User: An arginine on one strand of KhpA, an RNA-binding protein from the Terrabacteria group, is ringed by both chains of a designed antibody Fv.

Target sequence: MEELILFIARQLVDHPEAVQVRQTRGPKGLVYRLSVSPKDKGKIIGKDGRIIAAIRDILEAAAARQGREVTLEVV

Starting design: VH: QVQLQESGPGLVEPSGTLSLTCAVSGGSSDSDYYWTWVRQTPGTGLEWIGEISYDENKFYNPSLKSRVTISVDKSKNQFSLKLSSVIAADTAAYYCARLDQELQVIEYWGQGTLVTVSS VL: DIQMTQSPSSLSASVGDRVSITCRASQNILTYLNWYQQKPGKAPKLLINAASNRQSGVPSRVSGSGSGTDFTLTISSLQSEDFATYYCQQDLGALWTFGQGTKVEIK

Backbone model:
Amino acid sequence: MEELILFIARQLVDHPEAVQVRQTRGPKGLVYRLSVSPKDKGKIIGKDGRIIAAIRDILEAAAARQGREVTLEVV
Amino acid sequence: QVQLQESGPGLVEPSGTLSLTCAVSGGSSDSDYYWTWVRQTPGTGLEWIGEISYDENKFYNPSLKSRVTISVDKSKNQFSLKLSSVIAADTAAYYCARLDQELQVIEYWGQGTLVTVSS
Amino acid sequence: DIQMTQSPSSLSASVGDRVSITCRASQNILTYLNWYQQKPGKAPKLLINAASNRQSGVPSRVSGSGSGTDFTLTISSLQSEDFATYYCQQDLGALWTFGQGTKVEIK
């Protein structure tokens, strides 16, 4: 899961070396926290949030194959 | 102040089930916390077993997942560990602990209880 | 699994000595490394989180440093209460793993 997030994010940003993912405990279970360069944050979110929504859809589909839920947050 | 106290049988037969309870006093019982089990042996050192929130979000160590059940009793402010099909390598000191979700650290630990698996 | 390797396994030191304990991760864990102290018969106590962040009540002589794969816990002037076993632990992922410990003994 974290490798998939890293791979996608690194393809979308100008500073792939700044991309980081951590797993933390949240109120609804595990949370993947994606960190990017501040200059790249808009590239991850996209116009009207379209890019981050697409990333979340992919992760939710992948997690569902394993019977799991996933939460992604951009820091 | 939050206090945690483990209890349960100190001796378990091989292939049996290890069963421990952690009583929690002096703290909030909301969803801001995870309730964690960690064990310690001289041979394997400290090993995280798993955790549960009061909303029953659960995570188990993959190496133990097939044998572990962690549960919570909100009305008694207690959480429990069951480890099935025990072997000698499961002999350890077992600790319960509280993880703060916001800080992502374990703030409070119980005193620990020794469980021996003997034939 | 992320393996954590501590060195040395034990050391002997006198009050006033400077001691350093190292922890190496099998992969990049950024700064997501915690240090614990454990005295005999007691539960572990968190000293440092996020590689260098001292917990409340931890004296300034205890410090942590490092990032990536290599981390160090340093006690600049050892006191009698510092004789204990020290553990590192990574929390980059959901599966936490600990080092095997370093026992600091009286010389």

How do they meet?

Model: Structures and outcomes alike are computed, with nothing measured in a lab. Numbering runs sequentially along each chain. That arginine, target Arg25, pairs with heavy Glu51 and lies against heavy Tyr34, Leu99, Gln101 and Gln104 and light Trp96. Nearby, target Arg22 meets light Tyr32 and Asp91.

User: Taking each mutant against the best design so far, what does light Y32F+L92F+W96T do?

Model: It is predicted to impair binding. Originally, Tyr32 rests on target Arg22, Leu92 hydrogen-bonds backbone to backbone with target Gln23, and Trp96 covers target Arg25. The mutant has no reliable placement, and the swaps cannot be judged separately.

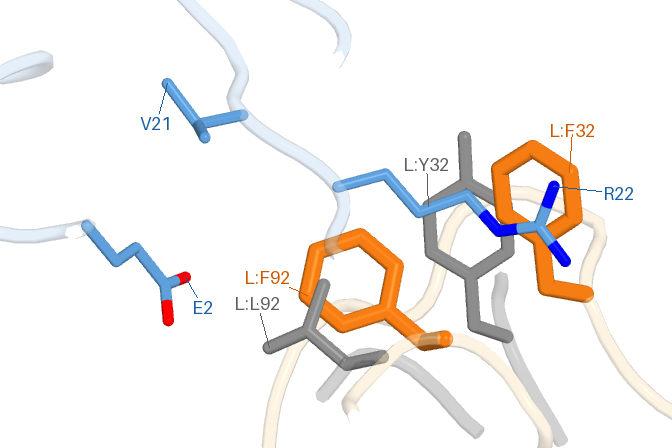
Light L92F and Y32F near target Glu2, Val21 and Arg22, with old side chains gray, new ones orange and target residues blue. Here and below, any dashes link polar atoms that lie close in one sampled model; the text counts only contacts that most of the models share.

User: And light W96A alone?

Model: Predicted affinity is lower, and the docking becomes uncertain. Tryptophan offers target Arg25 a broad aromatic surface, which alanine's methyl probably cannot replace.

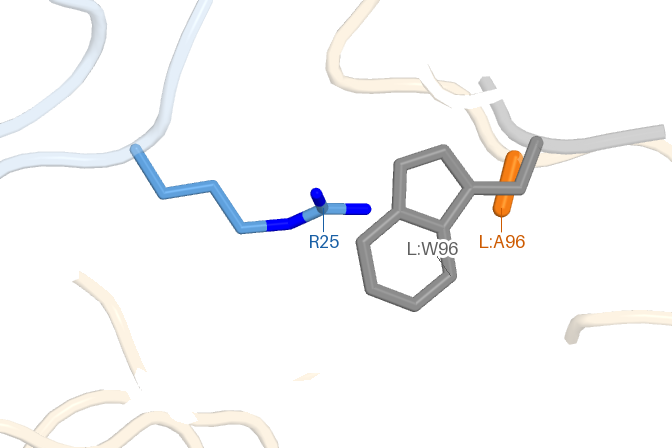
Light W96A beside target Arg25.

User: What about heavy Q104L?

Model: This swap is predicted to diminish binding. Gln104 lies against target Thr24 and Arg25 and hydrogen-bonds to the latter's backbone. Leucine's side chain cannot make that bond, which may explain why no dependable arrangement emerges.

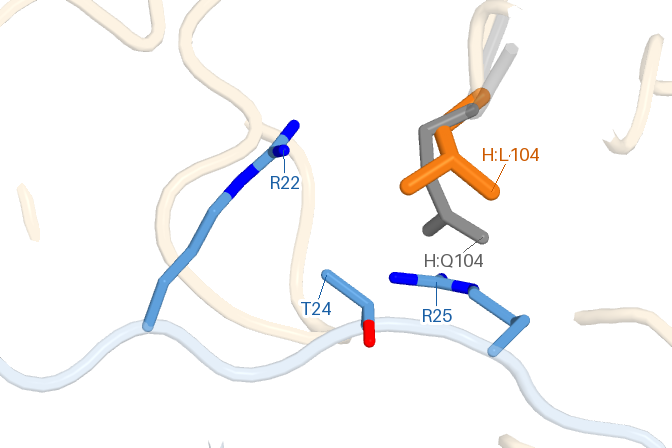
Heavy Q104L, laid onto the earlier pose, with target Arg22, Thr24 and Arg25.

User: How does heavy E51Q+N57D with light Y32E fare?

Model: Predicted affinity is far lower, with the complex left unresolved. The swaps remove the charge pairing with target Arg25, alter the asparagine bonded to target Pro27's backbone, and take the ring off target Arg22. Any could contribute.

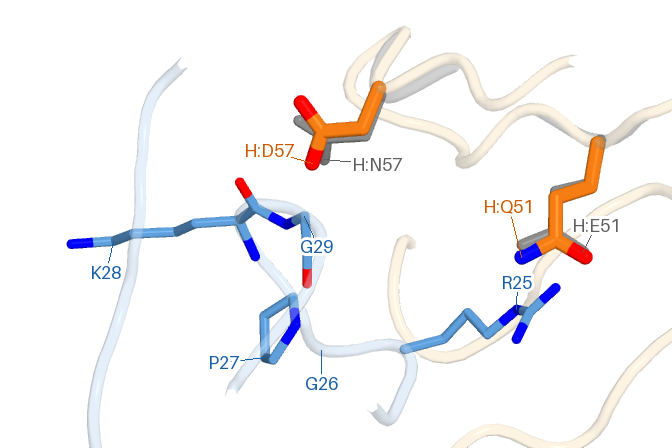
Heavy N57D and E51Q, laid onto the earlier pose, with target Arg25 through Gly29.

User: What happens with light L92T?

Model: Binding is predicted to weaken, and the binder's position becomes doubtful. Threonine could also make Leu92's backbone bond to target Gln23, so the contacts leave this unexplained.

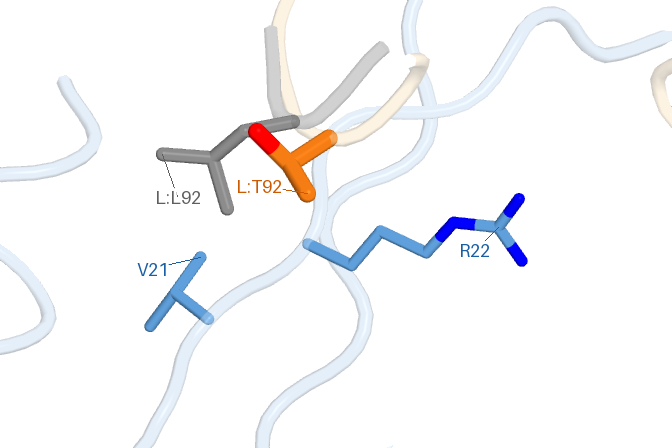
Light L92T near target Val21 and Arg22.

User: And light A94F?

Model: It is predicted to impair binding. Ala94 has backbone hydrogen bonds with target Gln23 and Arg25 and nestles against target Gln23 and Leu30. Phenylalanine keeps only the Arg25 bond, while heavy Phe59 gains contact with that arginine and heavy Gln104 stops packing against it. The ring may be too bulky.

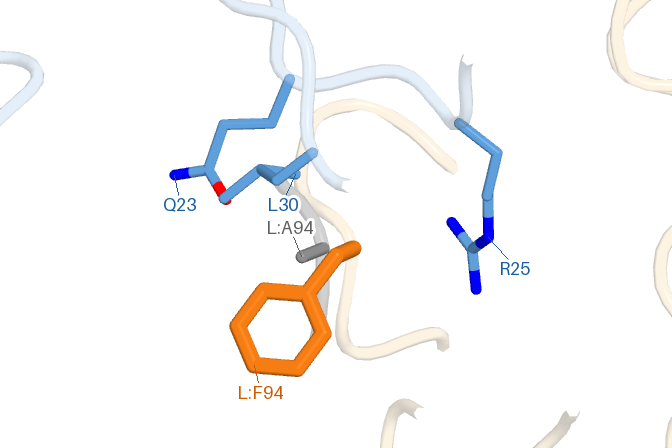
Light A94F with target Gln23, Arg25 and Leu30.

User: What about heavy Y34W with light Y32K?

Model: Predicted affinity falls sharply, and no trustworthy structure results. Heavy Tyr34 flanks target Arg25 and bonds to target Gly26's backbone. Tryptophan changes that geometry, while lysine brings positive charge toward target Arg22; either might be responsible.

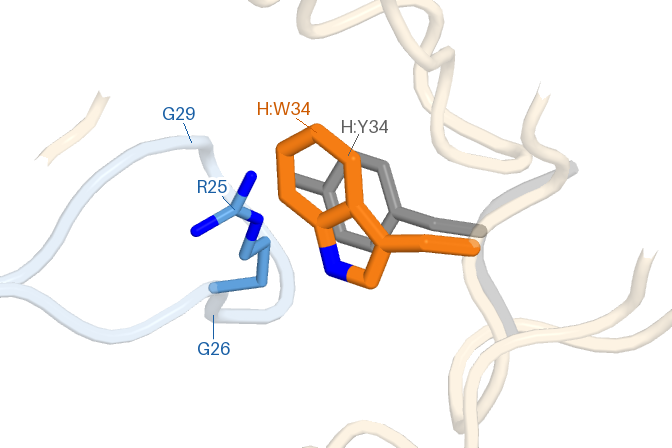
Heavy Y34W, laid onto the earlier pose, with target Arg25, Gly26 and Gly29.

User: And heavy Q104E with light A94D?

Model: The pair is predicted to diminish binding greatly, leaving the fit uncertain. Both original residues hydrogen-bond with the target's strand around Arg25. Acids there may lose water without finding a well-placed positive partner.

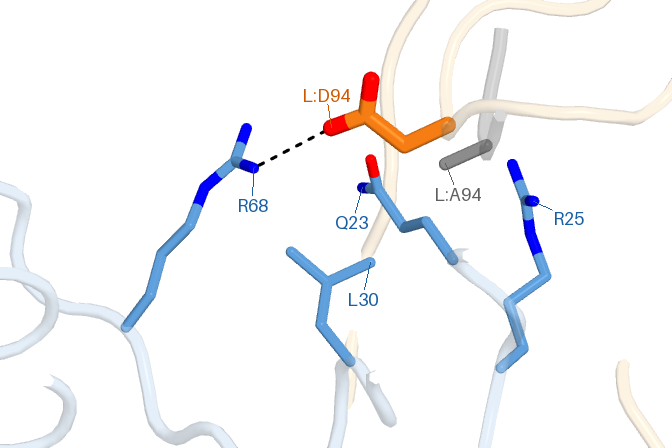
Light A94D with target Gln23, Arg25, Leu30 and Arg68.

User: What does light Y32Q do?

Model: Predicted affinity is lower, without a convincing docking. Glutamine stays polar but lacks the ring lying against target Arg22, suggesting that this flat surface matters.

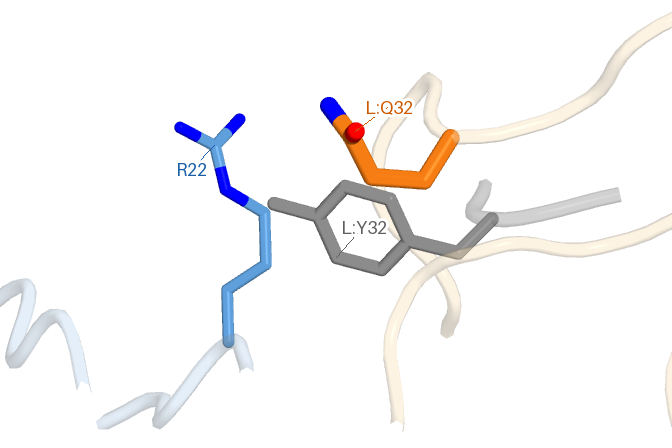
Light Y32Q beside target Arg22.

User: How about heavy E51Q+Q104S with light W96Y?

Model: This is predicted to impair binding severely, and the placement is unreliable. Target Arg25 loses its charge partner, its backbone's glutamine partner is shortened, and its aromatic neighbour shrinks. Their separate costs are unknown.

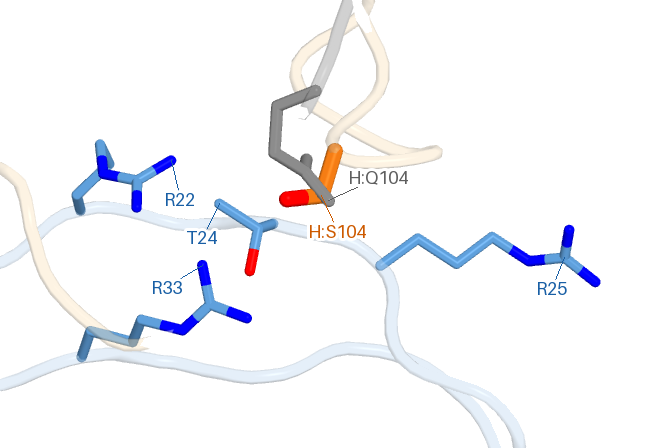
Heavy Q104S with target Arg22, Thr24, Arg25 and Arg33.

User: And light Y32D?

Model: Predicted affinity is much lower, with no settled arrangement. Although aspartate could attract target Arg22, light Asp91 already supplies that salt bridge. Losing the ring and crowding acids together are plausible costs.

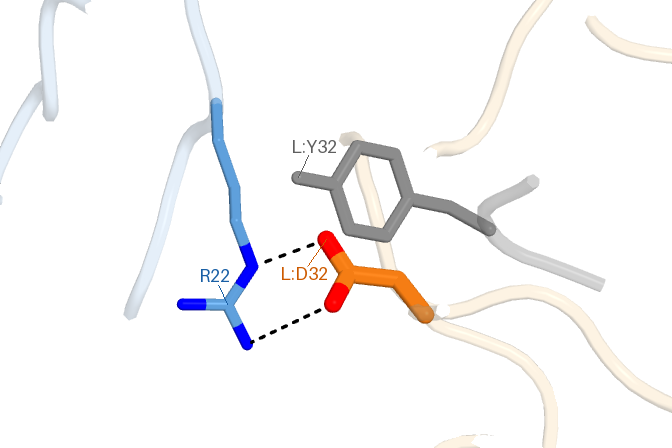
Light Y32D beside target Arg22.

User: What about light G93R?

Model: It is predicted to improve binding. Glycine only grazes target Gln23 and Arg25, whereas arginine reaches target Glu2 on a helix, packing against it and forming a likely helpful salt bridge. Light Ala94 also gains a backbone-to-backbone bond with target Gln23 but leaves target Leu30. This becomes the best design so far.

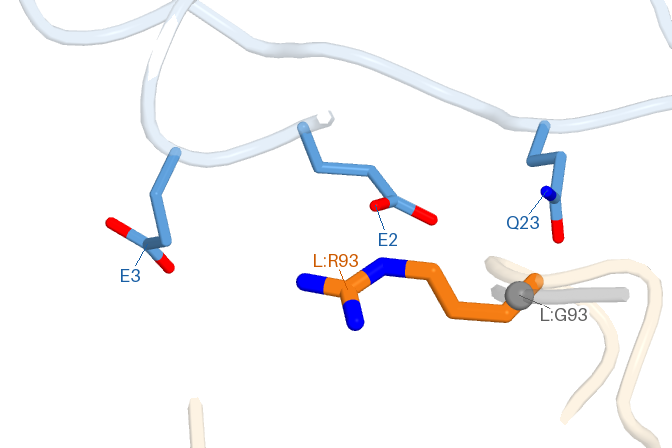
Light G93R with target Glu2, Glu3 and Gln23.

User: And light N28S?

Model: Predicted affinity is essentially unchanged. Neither side chain makes lasting contact with the target, and Asn28 stays.

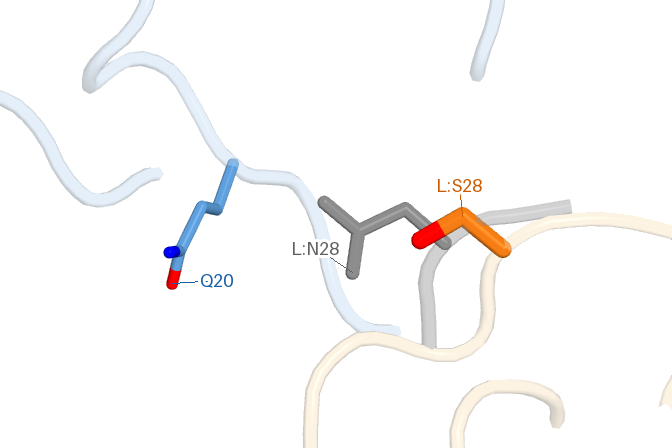
Light N28S near target Gln20.

User: How does heavy N57I+Q101E with light L30Y fare?

Model: Together they are predicted to boost binding, and all are carried forward. Ile57 keeps contact with target Lys28 but gives up Gly29 and the Pro27 backbone bond. Glu101 touches only target Gly26, where glutamine also reached Arg25 and Pro27. Light Tyr30, like leucine, rests on target Gln20.

Elsewhere, heavy Phe59 gains target Arg25 and Gly29, and light Ala94 packs against that arginine, while light Arg93 keeps only its salt bridge. Better enclosure of Arg25 may help, but no single swap can be credited.

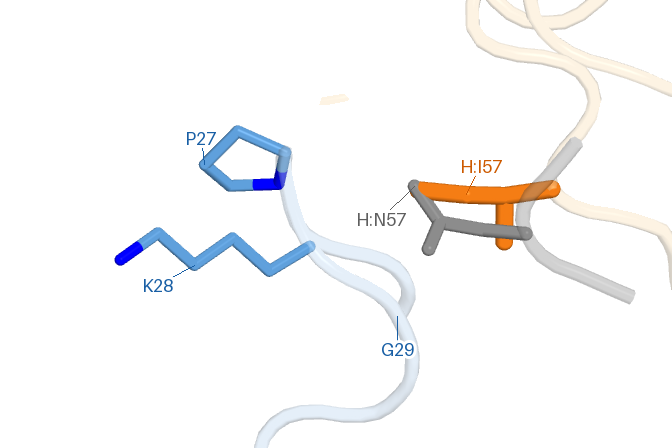
Heavy N57I with target Pro27, Lys28 and Gly29.

User: What about heavy D55K with light A94V?

Model: Predicted affinity is higher, making this the best design so far. Lys55 just brushes target Pro27, where aspartate had no steady contact. Val94 loses the backbone-to-backbone bond with target Gln23, keeps the other bonds to Gln23 and Arg25, and adds packing on target Thr24. A modestly larger side chain may fill the space better, though neither swap appears alone.

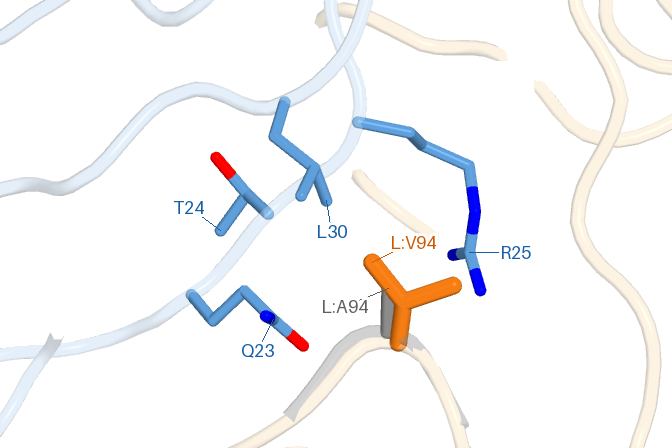
Light A94V with target Gln23, Thr24, Arg25 and Leu30.

User: And heavy F59Y+E101D with light V94W?

Model: The combination is predicted to diminish binding substantially. Tyr59 gains a bond to target Leu30's backbone but leaves target Arg25, while Asp101 shifts from target Gly26 to Arg25. Trp94 trades target Thr24 for Leu30 and regains the backbone-to-backbone bond with Gln23. Bulk at light 94 may again be costly, but the contacts do not settle the cause.

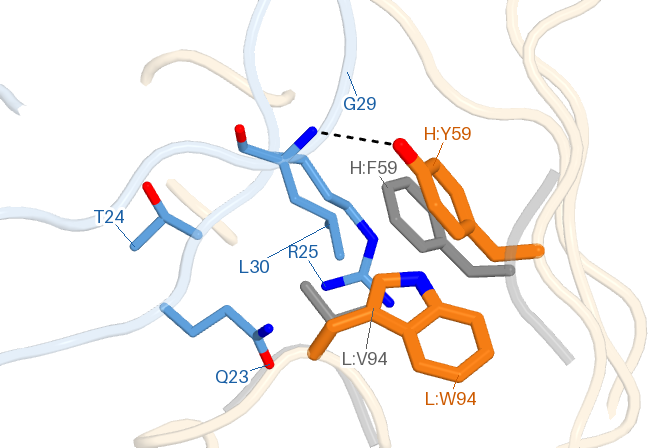
Light V94W and heavy F59Y with target Gln23, Thr24, Arg25, Gly29 and Leu30.

User: Which design comes out best overall?

Model: The one carrying heavy D55K+N57I+Q101E and light L30Y+G93R+A94V. Its predicted affinity is far higher than the starting design's, and its interface is confidently modelled.

Final design: VH: QVQLQESGPGLVEPSGTLSLTCAVSGGSSDSDYYWTWVRQTPGTGLEWIGEISYKEIKFYNPSLKSRVTISVDKSKNQFSLKLSSVIAADTAAYYCARLDEELQVIEYWGQGTLVTVSS VL: DIQMTQSPSSLSASVGDRVSITCRASQNIYTYLNWYQQKPGKAPKLLINAASNRQSGVPSRVSGSGSGTDFTLTISSLQSEDFATYYCQQDLRVLWTFGQGTKVEIK

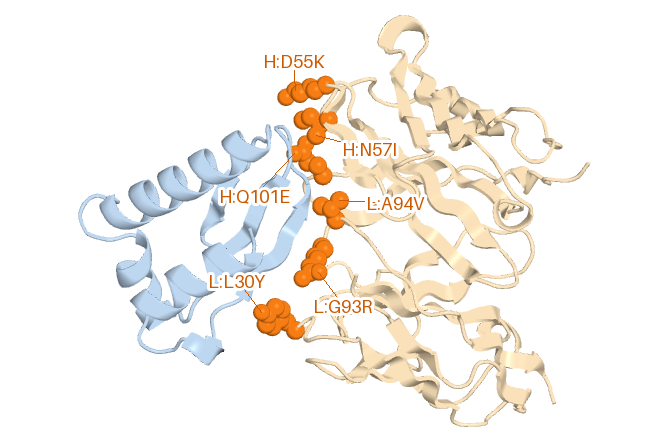
The whole final complex, target pale blue and binder pale orange, with side chains that differ from the start as orange spheres.

User: So what does this target want from a binder?

Model: The predictions favor a close fit along the target strand from Arg22 to Arg25. Around Arg25, they keep an acid at heavy 51, rings at heavy 34 and 59, leucine at heavy 99 and a hydrogen-bonding glutamine at heavy 104. Light Trp96 also looks worth keeping, though it is not among the final contacts. Target Arg22 suits light Tyr32 alongside Asp91, with leucine retained at light 92.

They also favor arginine at light 93, reaching target Glu2, and a compact hydrophobic residue at light 94. Valine there, heavy Lys55, Ile57 and Glu101, and light Tyr30 have support only in combinations.

They disfavor large rings at light 94, shrinking light Trp96, leucine at heavy 104, and trading light Tyr32 for an amide or acid, even with an arginine beside it.